# A nanobody on the strands of a DUF2218 domain

The surface we are looking at is made mostly of neighboring beta strands, with a little loop at the margins. Small side chains and threonines lie among charged ones, mainly acidic. It belongs to our target, a DUF2218 domain-containing protein from Alphaproteobacteria.

Here is the target: MSTIAAKVATPNGGKYVRQVCKHWSHKFEVEVEGDTGKVHFPSAVTTMAGDEEGIAIEITGEDKATLERLTEVVANHIDRFAFREGSLNYEWSWQ

And here is the starting binder, a nanobody: QVQLQESGGGLVQPGGSLRLSCAASGTTRPLLRMGWYRQAPGKERELVASITVFGDTNYAESVEGRFTISRDNVKNTLYLQMNSLKPEDTAMYYCRDSVYESWGQGTQVTVSS

A model of the two together, with the target as the first chain:
Amino acid sequence: MSTIAAKVATPNGGKYVRQVCKHWSHKFEVEVEGDTGKVHFPSAVTTMAGDEEGIAIEITGEDKATLERLTEVVANHIDRFAFREGSLNYEWSWQ
Amino acid sequence: QVQLQESGGGLVQPGGSLRLSCAASGTTRPLLRMGWYRQAPGKERELVASITVFGDTNYAESVEGRFTISRDNVKNTLYLQMNSLKPEDTAMYYCRDSVYESWGQGTQVTVSS
Repeated sequence: MSTIAAKVATPNGGKYVRQVCKHWSHKFEVEVEGDTGKVHFPSAVTTMAGDEEGIAIEITGEDKATLERLTEVVANHIDRFAFREGSLNYEWSWQ
Repeated sequence: QVQLQESGGGLVQPGGSLRLSCAASGTTRPLLRMGWYRQAPGKERELVASITVFGDTNYAESVEGRFTISRDNVKNTLYLQMNSLKPEDTAMYYCRDSVYESWGQGTQVTVSS
């Protein structure tokens, strides 16, 4: 079981977390509490928390290669909602 | 960065109980995962238990059934209820946050007759 995490600076972190969780709720099991969300992918779970300073993201699963691919999936989906800001800066690190 | 302050450590007899607290300050963001770690003299720091903002828990095998981790998301406070304490539980106990990767200063737990 491995975890990869990122922090992303944005004044709209809460909004993006809610938008991305709503988007994924059409395909995956999603749990939401305030501006936090948990998304169950087939082989991993991602959790996100947003506020006016940014977004904290964790992706946890058994396969590191899958987690690395999921970092791109998560970042790309958040970026779609953050289109006015352009691409956000993600610094992924293994935990 | 977030500041973490542990409290509740002390000296107890084997079989006794303690409740540790960790107050987090310096952020309004919910901390995704918080955990208790411990370090005995001459040993590496080890995970004792962790809990997510959604209440998902993980325990070290050596403490499962005896320790209970919990949190108050409104207060941003982490707790560890330690029951049936053993001399092997003697250590400095640290609170950790996964979002900011911050550590508290620690609180000493000593289990001795």

All the structures and binding outcomes we discuss are computed, not measured. Numbering runs sequentially along each chain, with no antibody scheme. We compare each variant with the reference, meaning the best design so far. Initially that is the starting nanobody, which has no reliable modelled placement on the target.

## Ser98Gly and Tyr100Glu

Together, Ser98Gly and Tyr100Glu in CDR3 are predicted to make the binder bind far better. It now has a defined position. Glu100 lies against target Lys7 and forms a salt bridge with it, while Gly98 just grazes target Gln95. The charge pair is an appealing explanation, but glycine may also let the loop bend differently, and we cannot divide the credit. Both substitutions enter the reference.

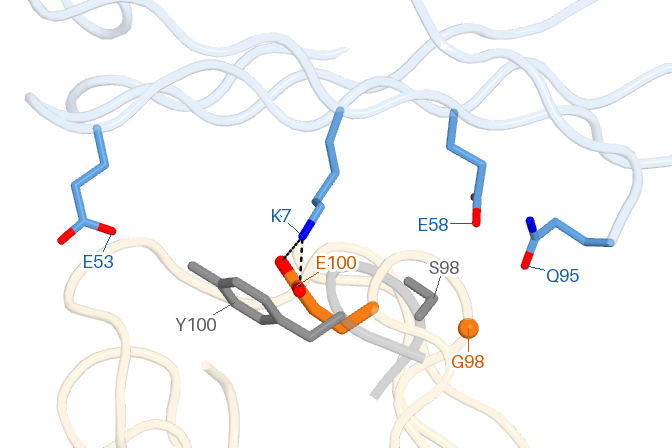
Ser98Gly and Tyr100Glu near target Lys7 and Gln95, with old side chains in gray, new ones in orange and target residues in blue. The close-ups each come from a single predicted structure, whose polar contacts are dashed; some don't hold up in repeat predictions, and the text doesn't count them.

## Arg29Gln and Gly98Ser

Carrying Arg29Gln in CDR1 and Gly98Ser in CDR3, the binder is expected to attach far less firmly. In the reference, Arg29 rests along target Ala49, Gly50 and Asp51, making a salt bridge and a backbone hydrogen bond to Asp51. Neutral glutamine cannot supply that bridge, though restoring serine beside target Gln95 could matter too. The variant has no dependable placement, and we keep the reference.

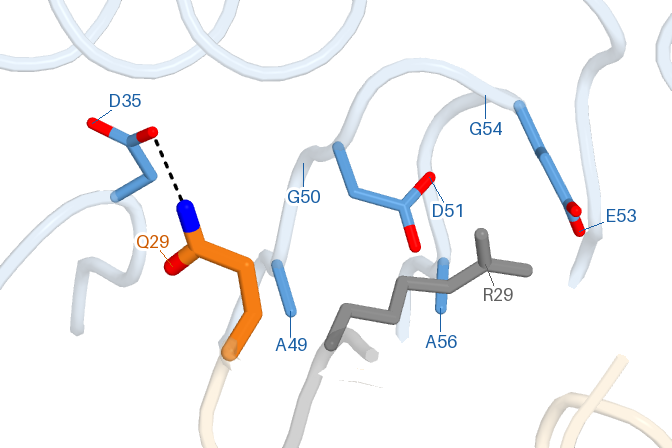
Arg29Gln, with target Ala49, Gly50 and Asp51.

## Leu32Tyr and Arg33Lys

Following Leu32Tyr and Arg33Lys, both in CDR1, predicted binding is far weaker. Leu32 normally nestles between two target strands, against Thr47, Met48 and Ala49 on one and Ala56, Ile57 and Glu58 on the other. Tyrosine may be too bulky there. Lysine keeps the charge with which Arg33 pairs with target Glu58, but has less reach. The complex becomes uncertain, and neither substitution stays.

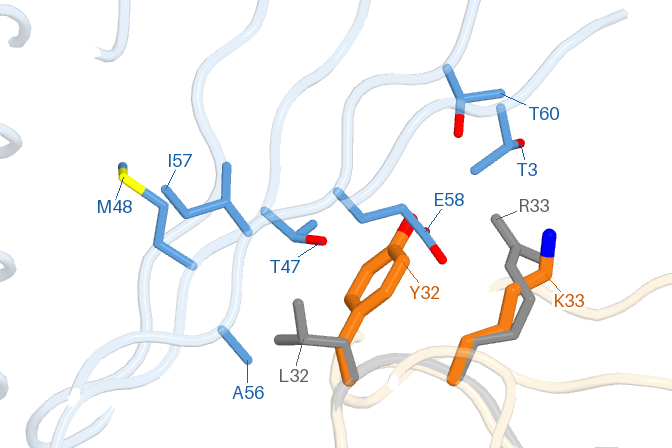
Leu32Tyr and Arg33Lys laid onto the earlier design's pose, with target Thr47, Met48, Ala56, Ile57 and Glu58.

## Phe54His and Glu100Trp

Phe54His with Glu100Trp makes the binder much worse in the prediction. Phe54, in CDR2, spreads its ring over target Glu31, Thr36, Gly37, Lys38 and Thr47. Notice that even polar residues offer carbon surfaces for a ring to cover. Histidine is smaller and more polar, while tryptophan gives up the charge facing target Lys7. Either could explain why no clear binding position emerges. The reference stands.

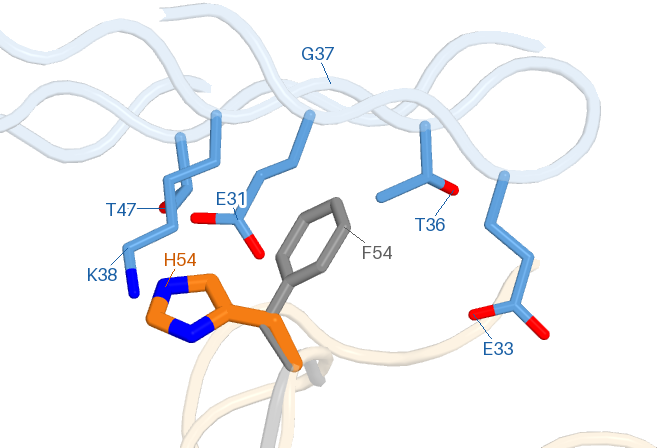
Phe54His laid onto the earlier design's pose, with target Glu31, Thr36, Gly37, Lys38 and Thr47.

## Asp56Glu

With Asp56Glu in CDR2, the binder is predicted to attach more firmly. Both acids form a salt bridge with target Lys38, so the contacts alone do not explain the gain. Perhaps the extra methylene lets the carboxylate meet the lysine more comfortably. Glu56 joins the reference.

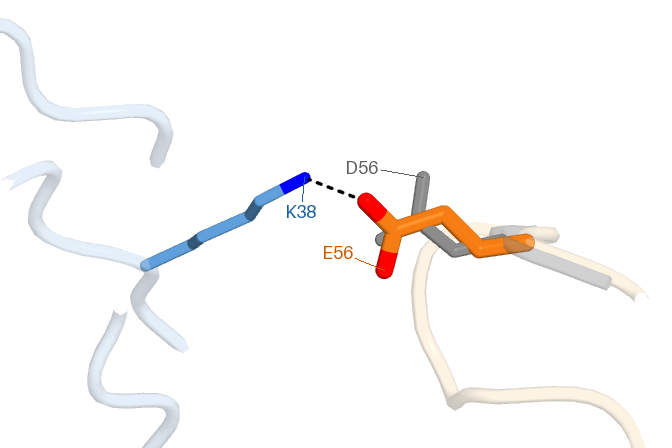
Asp56Glu, with target Lys38.

## Phe54Leu and Glu100Lys

After Phe54Leu and Glu100Lys, modelled binding is much weaker. Leucine remains hydrophobic but lacks the flat face that Phe54 presents around target Gly37. Lysine, meanwhile, puts a positive charge where Glu100 pairs with target Lys7, inviting repulsion. The model cannot place this variant with any assurance, so we set it aside.

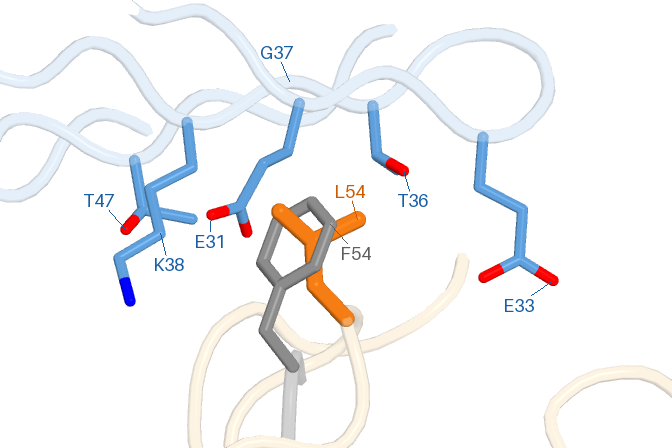
Phe54Leu, with target Glu31, Thr36, Gly37, Lys38 and Thr47.

## Phe54Leu and Gly98Ile

Pairing Phe54Leu with Gly98Ile is also predicted to make binding far worse. Glu100 is intact this time, yet the placement is again unreliable, which adds to our suspicion that the ring matters. But replacing the glycine near target Gln95 with a branched side chain could itself distort CDR3. We keep Phe54 and Gly98.

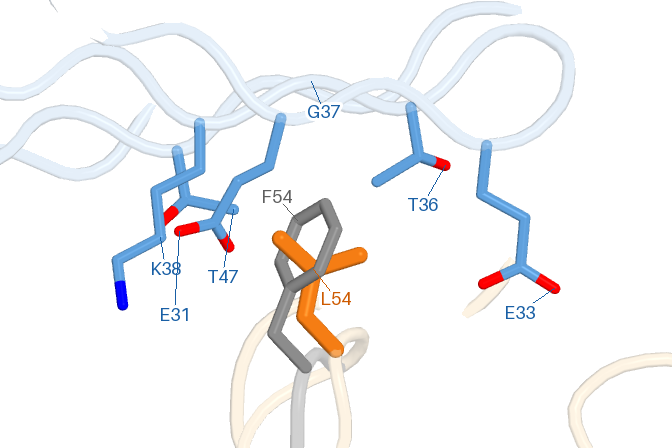
Phe54Leu beside target Thr36, Gly37, Lys38 and Thr47.

## Arg29Val

Carrying Arg29Val, the binder should hold on far less firmly, according to the model. Here we have a substitution on its own, and it is enough to leave the complex unresolved. Arg29 lies against target Ala49 and bridges to Asp51, whereas valine is short and uncharged. We can infer that reach, charge or both matter here. Arginine stays.

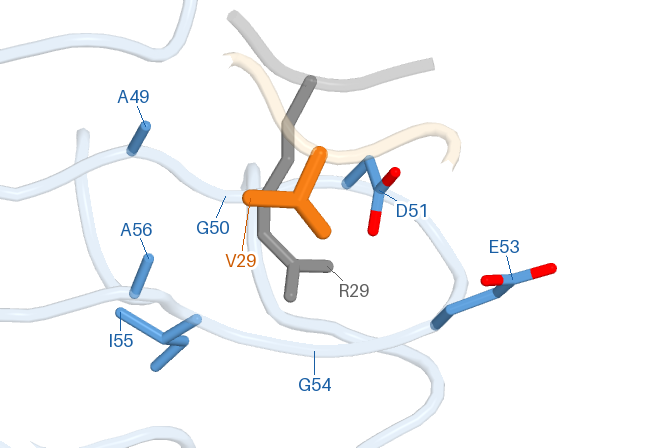
Arg29Val, with target Ala49, Gly50 and Asp51.

## Arg29Thr and Phe54Trp

Following Arg29Thr and Phe54Trp, the computed binding is far weaker. Threonine, like valine, cannot make a salt bridge with target Asp51. Tryptophan brings a larger ring to the patch around target Gly37, but the loss of arginine may suffice to explain the uncertain placement, so we learn little about ring size. The reference is unchanged.

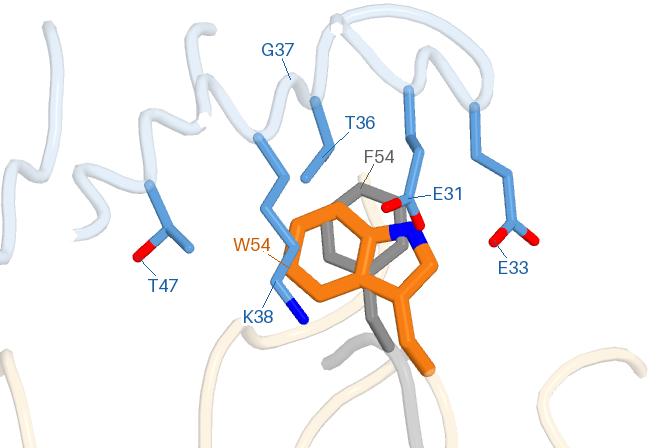
Phe54Trp, with target Glu31, Thr36, Gly37, Lys38 and Thr47.

## Glu56Lys and Glu101Thr

Glu56Lys and Glu101Thr together make the binder a much poorer predicted partner, with no settled position. Glu101, in CDR3, only brushes target Ser93 and Gln95. Glu56 has a salt bridge to target Lys38, and lysine would set like charges against each other. That reversal is the likelier culprit, although it is not isolated. Both glutamates remain in the reference.

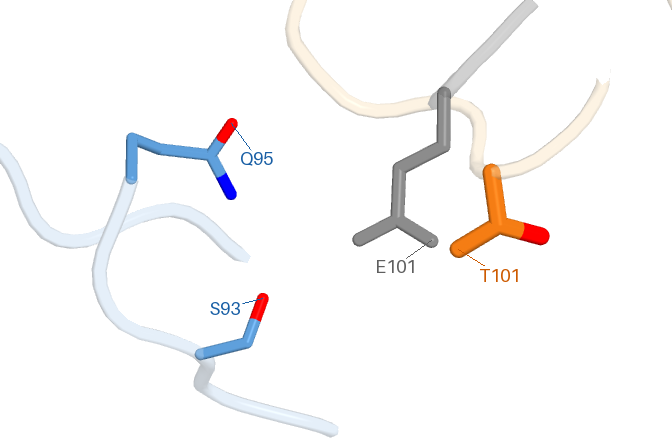
Glu101Thr, with target Ser93 and Gln95.

## Pro30His

Carrying Pro30His in CDR1, the binder is expected to attach more firmly. Proline only skims target Thr36 and Ala49. Histidine settles against target Glu33 and Thr36 and makes a hydrogen bond to the threonine, something a proline side chain cannot do.

We also see changes further off. Binder Arg33 gains a hydrogen bond to target Thr60, and binder Phe54 now reaches target Val32. The benefit may therefore combine a direct polar contact with a better seating of the loops. His30 goes into the reference.

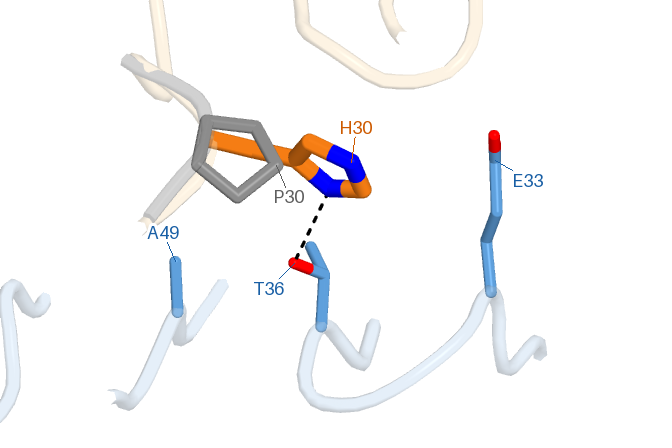
Pro30His, with target Glu33, Thr36 and Ala49.

## Arg33Ile and Gly98Ser

Following Arg33Ile and Gly98Ser, the binder is predicted to bind more weakly. It does keep a defined position. Ile33 still leans on target Glu58, but the salt bridge is gone, as is the hydrogen bond to target Thr60. Ser98 grazes target Gln95 just as glycine does. The lost polar contacts seem the likelier cause, and we see that serine at 98 can be compatible with docking. We carry neither substitution forward.

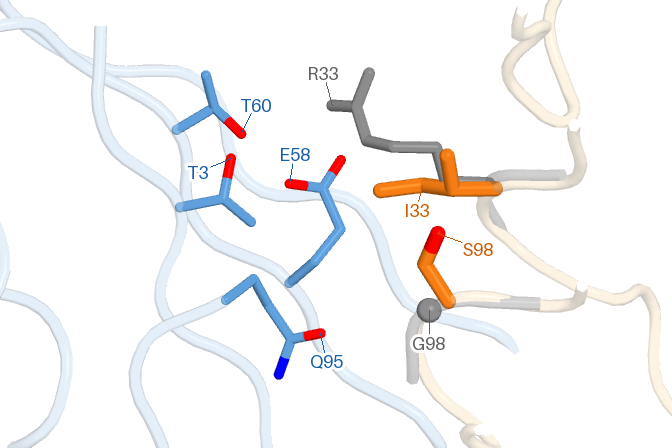
Arg33Ile and Gly98Ser, with target Glu58, Thr60 and Gln95.

## Arg29Ile and Leu32Met

Arg29Ile with Leu32Met makes predicted binding far worse and the placement unclear. Isoleucine is another side chain that cannot pair with the charge of target Asp51. Methionine trades the compact branch of Leu32, seated near target Ala49 and Ala56, for a longer, flexible chain. With arginine gone as well, we cannot judge methionine separately. The reference holds.

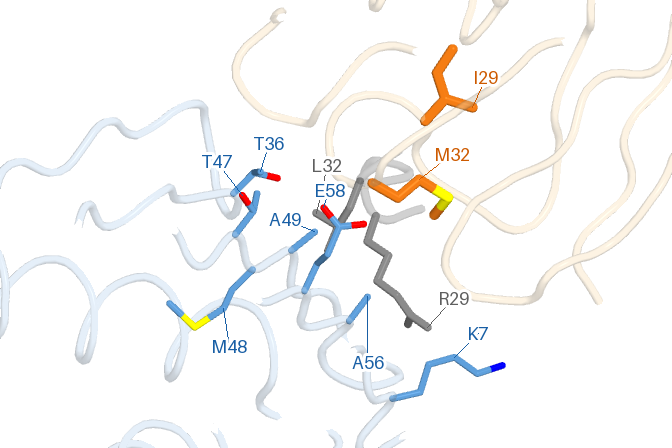
Arg29Ile and Leu32Met laid onto the earlier design's pose, with target Thr47, Met48, Ala49, Ala56 and Glu58.

## Leu32Phe

With Leu32Phe alone, the binder is modelled to attach far less firmly, and no trustworthy complex results. Both side chains are hydrophobic, so shape is the natural explanation. Leucine lies close against the target strands bearing Met48 and Ile57, and a rigid ring may prop the proteins apart. That would fit the tyrosine variant too. We retain Leu32.

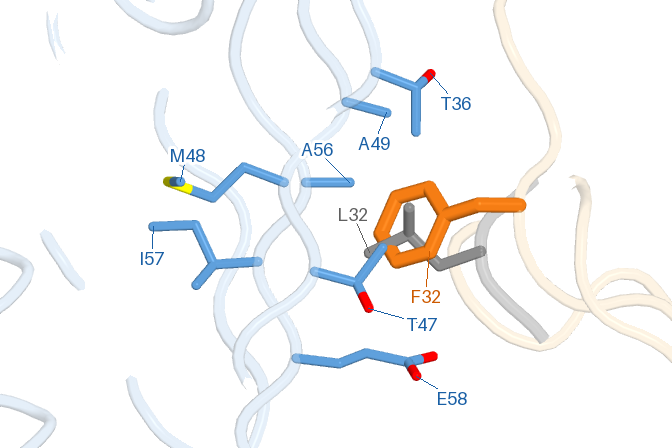
Leu32Phe, with target Thr47, Met48, Ala49, Ala56, Ile57 and Glu58.

## Arg33Gln and Val99Ile

After Arg33Gln and Val99Ile, computed binding is much weaker. Gln33 makes only glancing contact with target Glu58, without arginine's salt bridge or its hydrogen bond to target Thr60. In CDR3, Val99 sits on target Ala5 and Ala56; isoleucine keeps Ala5 but leaves Ala56 for Lys7 and Glu58. The drop exceeds that of the Ile33 variant, perhaps because glutamine packs less well or because the larger residue at 99 fits poorly. Both substitutions are dropped.

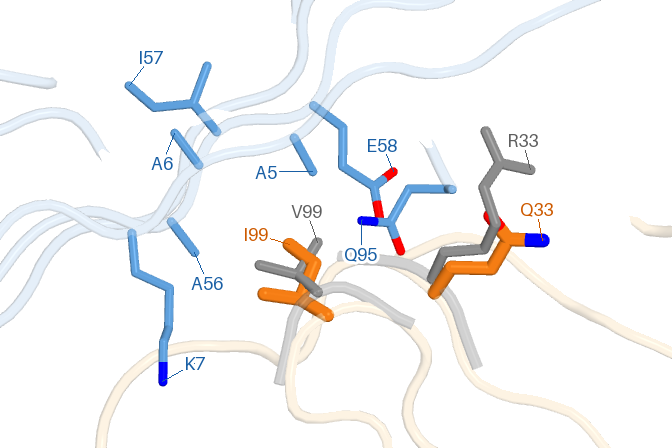
Arg33Gln and Val99Ile, with target Ala5, Lys7, Ala56 and Glu58.

## Val53Asn

Val53Asn in CDR2 is predicted to make the binder bind far worse. Valine rests against target Thr36, whereas asparagine makes only faint contact with target Glu33, Thr36 and Thr47. Binder Phe54 also loses target Val32, and although binder Arg29 picks up target Gly50, that evidently does not compensate. A snug nonpolar contact here probably helps seat the neighboring ring. Valine stays.

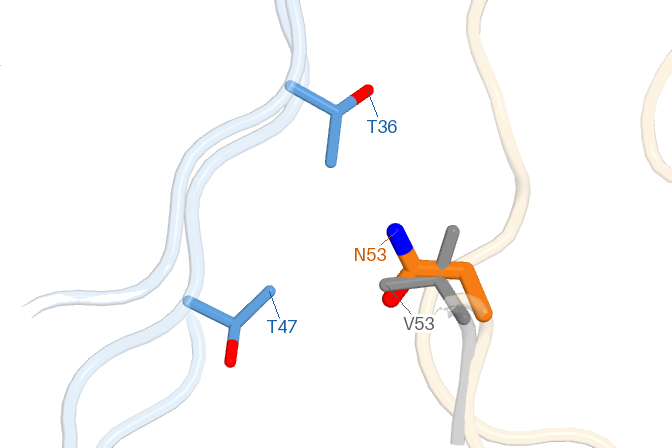
Val53Asn, with target Thr36 and Thr47.

## Glu56Phe

Carrying Glu56Phe, the binder is expected to attach much less firmly, and its position becomes uncertain. Phenylalanine cannot form the salt bridge with target Lys38, and it adds bulk. Taken with the aspartate and lysine results, this suggests that the position needs a negative charge. We keep Glu56.

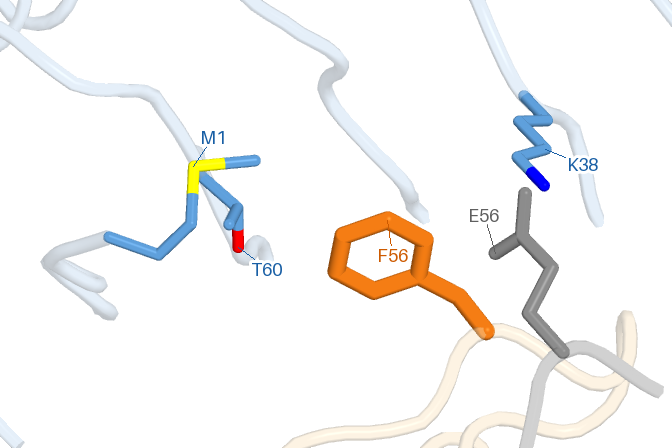
Glu56Phe, with target Lys38 and Thr60.

## What this target wants from a binder

The best design overall carries Pro30His, Asp56Glu, Ser98Gly and Tyr100Glu. It is predicted to bind far better than the starting nanobody, with moderate confidence in the modelled interface.

Its sequence is: QVQLQESGGGLVQPGGSLRLSCAASGTTRHLLRMGWYRQAPGKERELVASITVFGETNYAESVEGRFTISRDNVKNTLYLQMNSLKPEDTAMYYCRDGVEESWGQGTQVTVSS

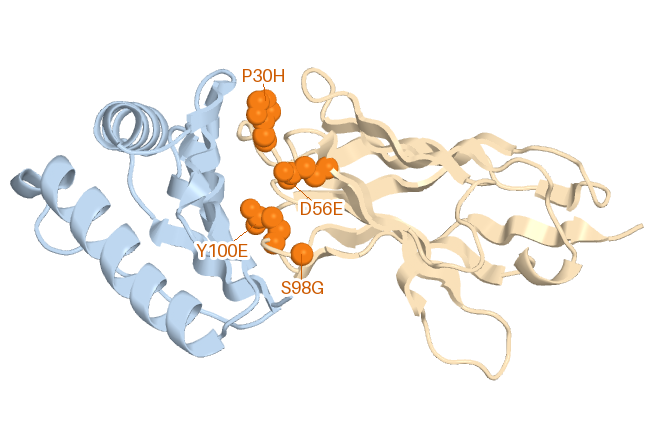
The final complex, with the target in pale blue, the binder in pale orange and side chains that differ from the start as orange spheres.

The predictions favor complementary charges around closely fitted nonpolar side chains. On the binder, they favor Arg29 for target Asp51, which also takes a hydrogen bond from binder Thr28, and Arg33 for target Glu58 and Thr60. The target's lysines call for acids: Glu56, preferred over aspartate, for Lys38, and Glu100 for Lys7. Binder His30 adds a polar ring that hydrogen-bonds to target Thr36.

For packing, the predictions favor binder Leu32 between the strands, Val53 against target Thr36, Phe54 around target Gly37, and Val99 over target Ala5 and Ala56, with Gly98 beside it in the loop. The evidence is firmest at binder positions 29, 30, 32, 53 and 56, where substitutions were made alone. Our reading of the other tested positions rests on paired changes.

What the predictions disfavor is removing or reversing the paired charges, putting an aromatic ring at binder position 32, or trading the valine at 53 for a polar amide.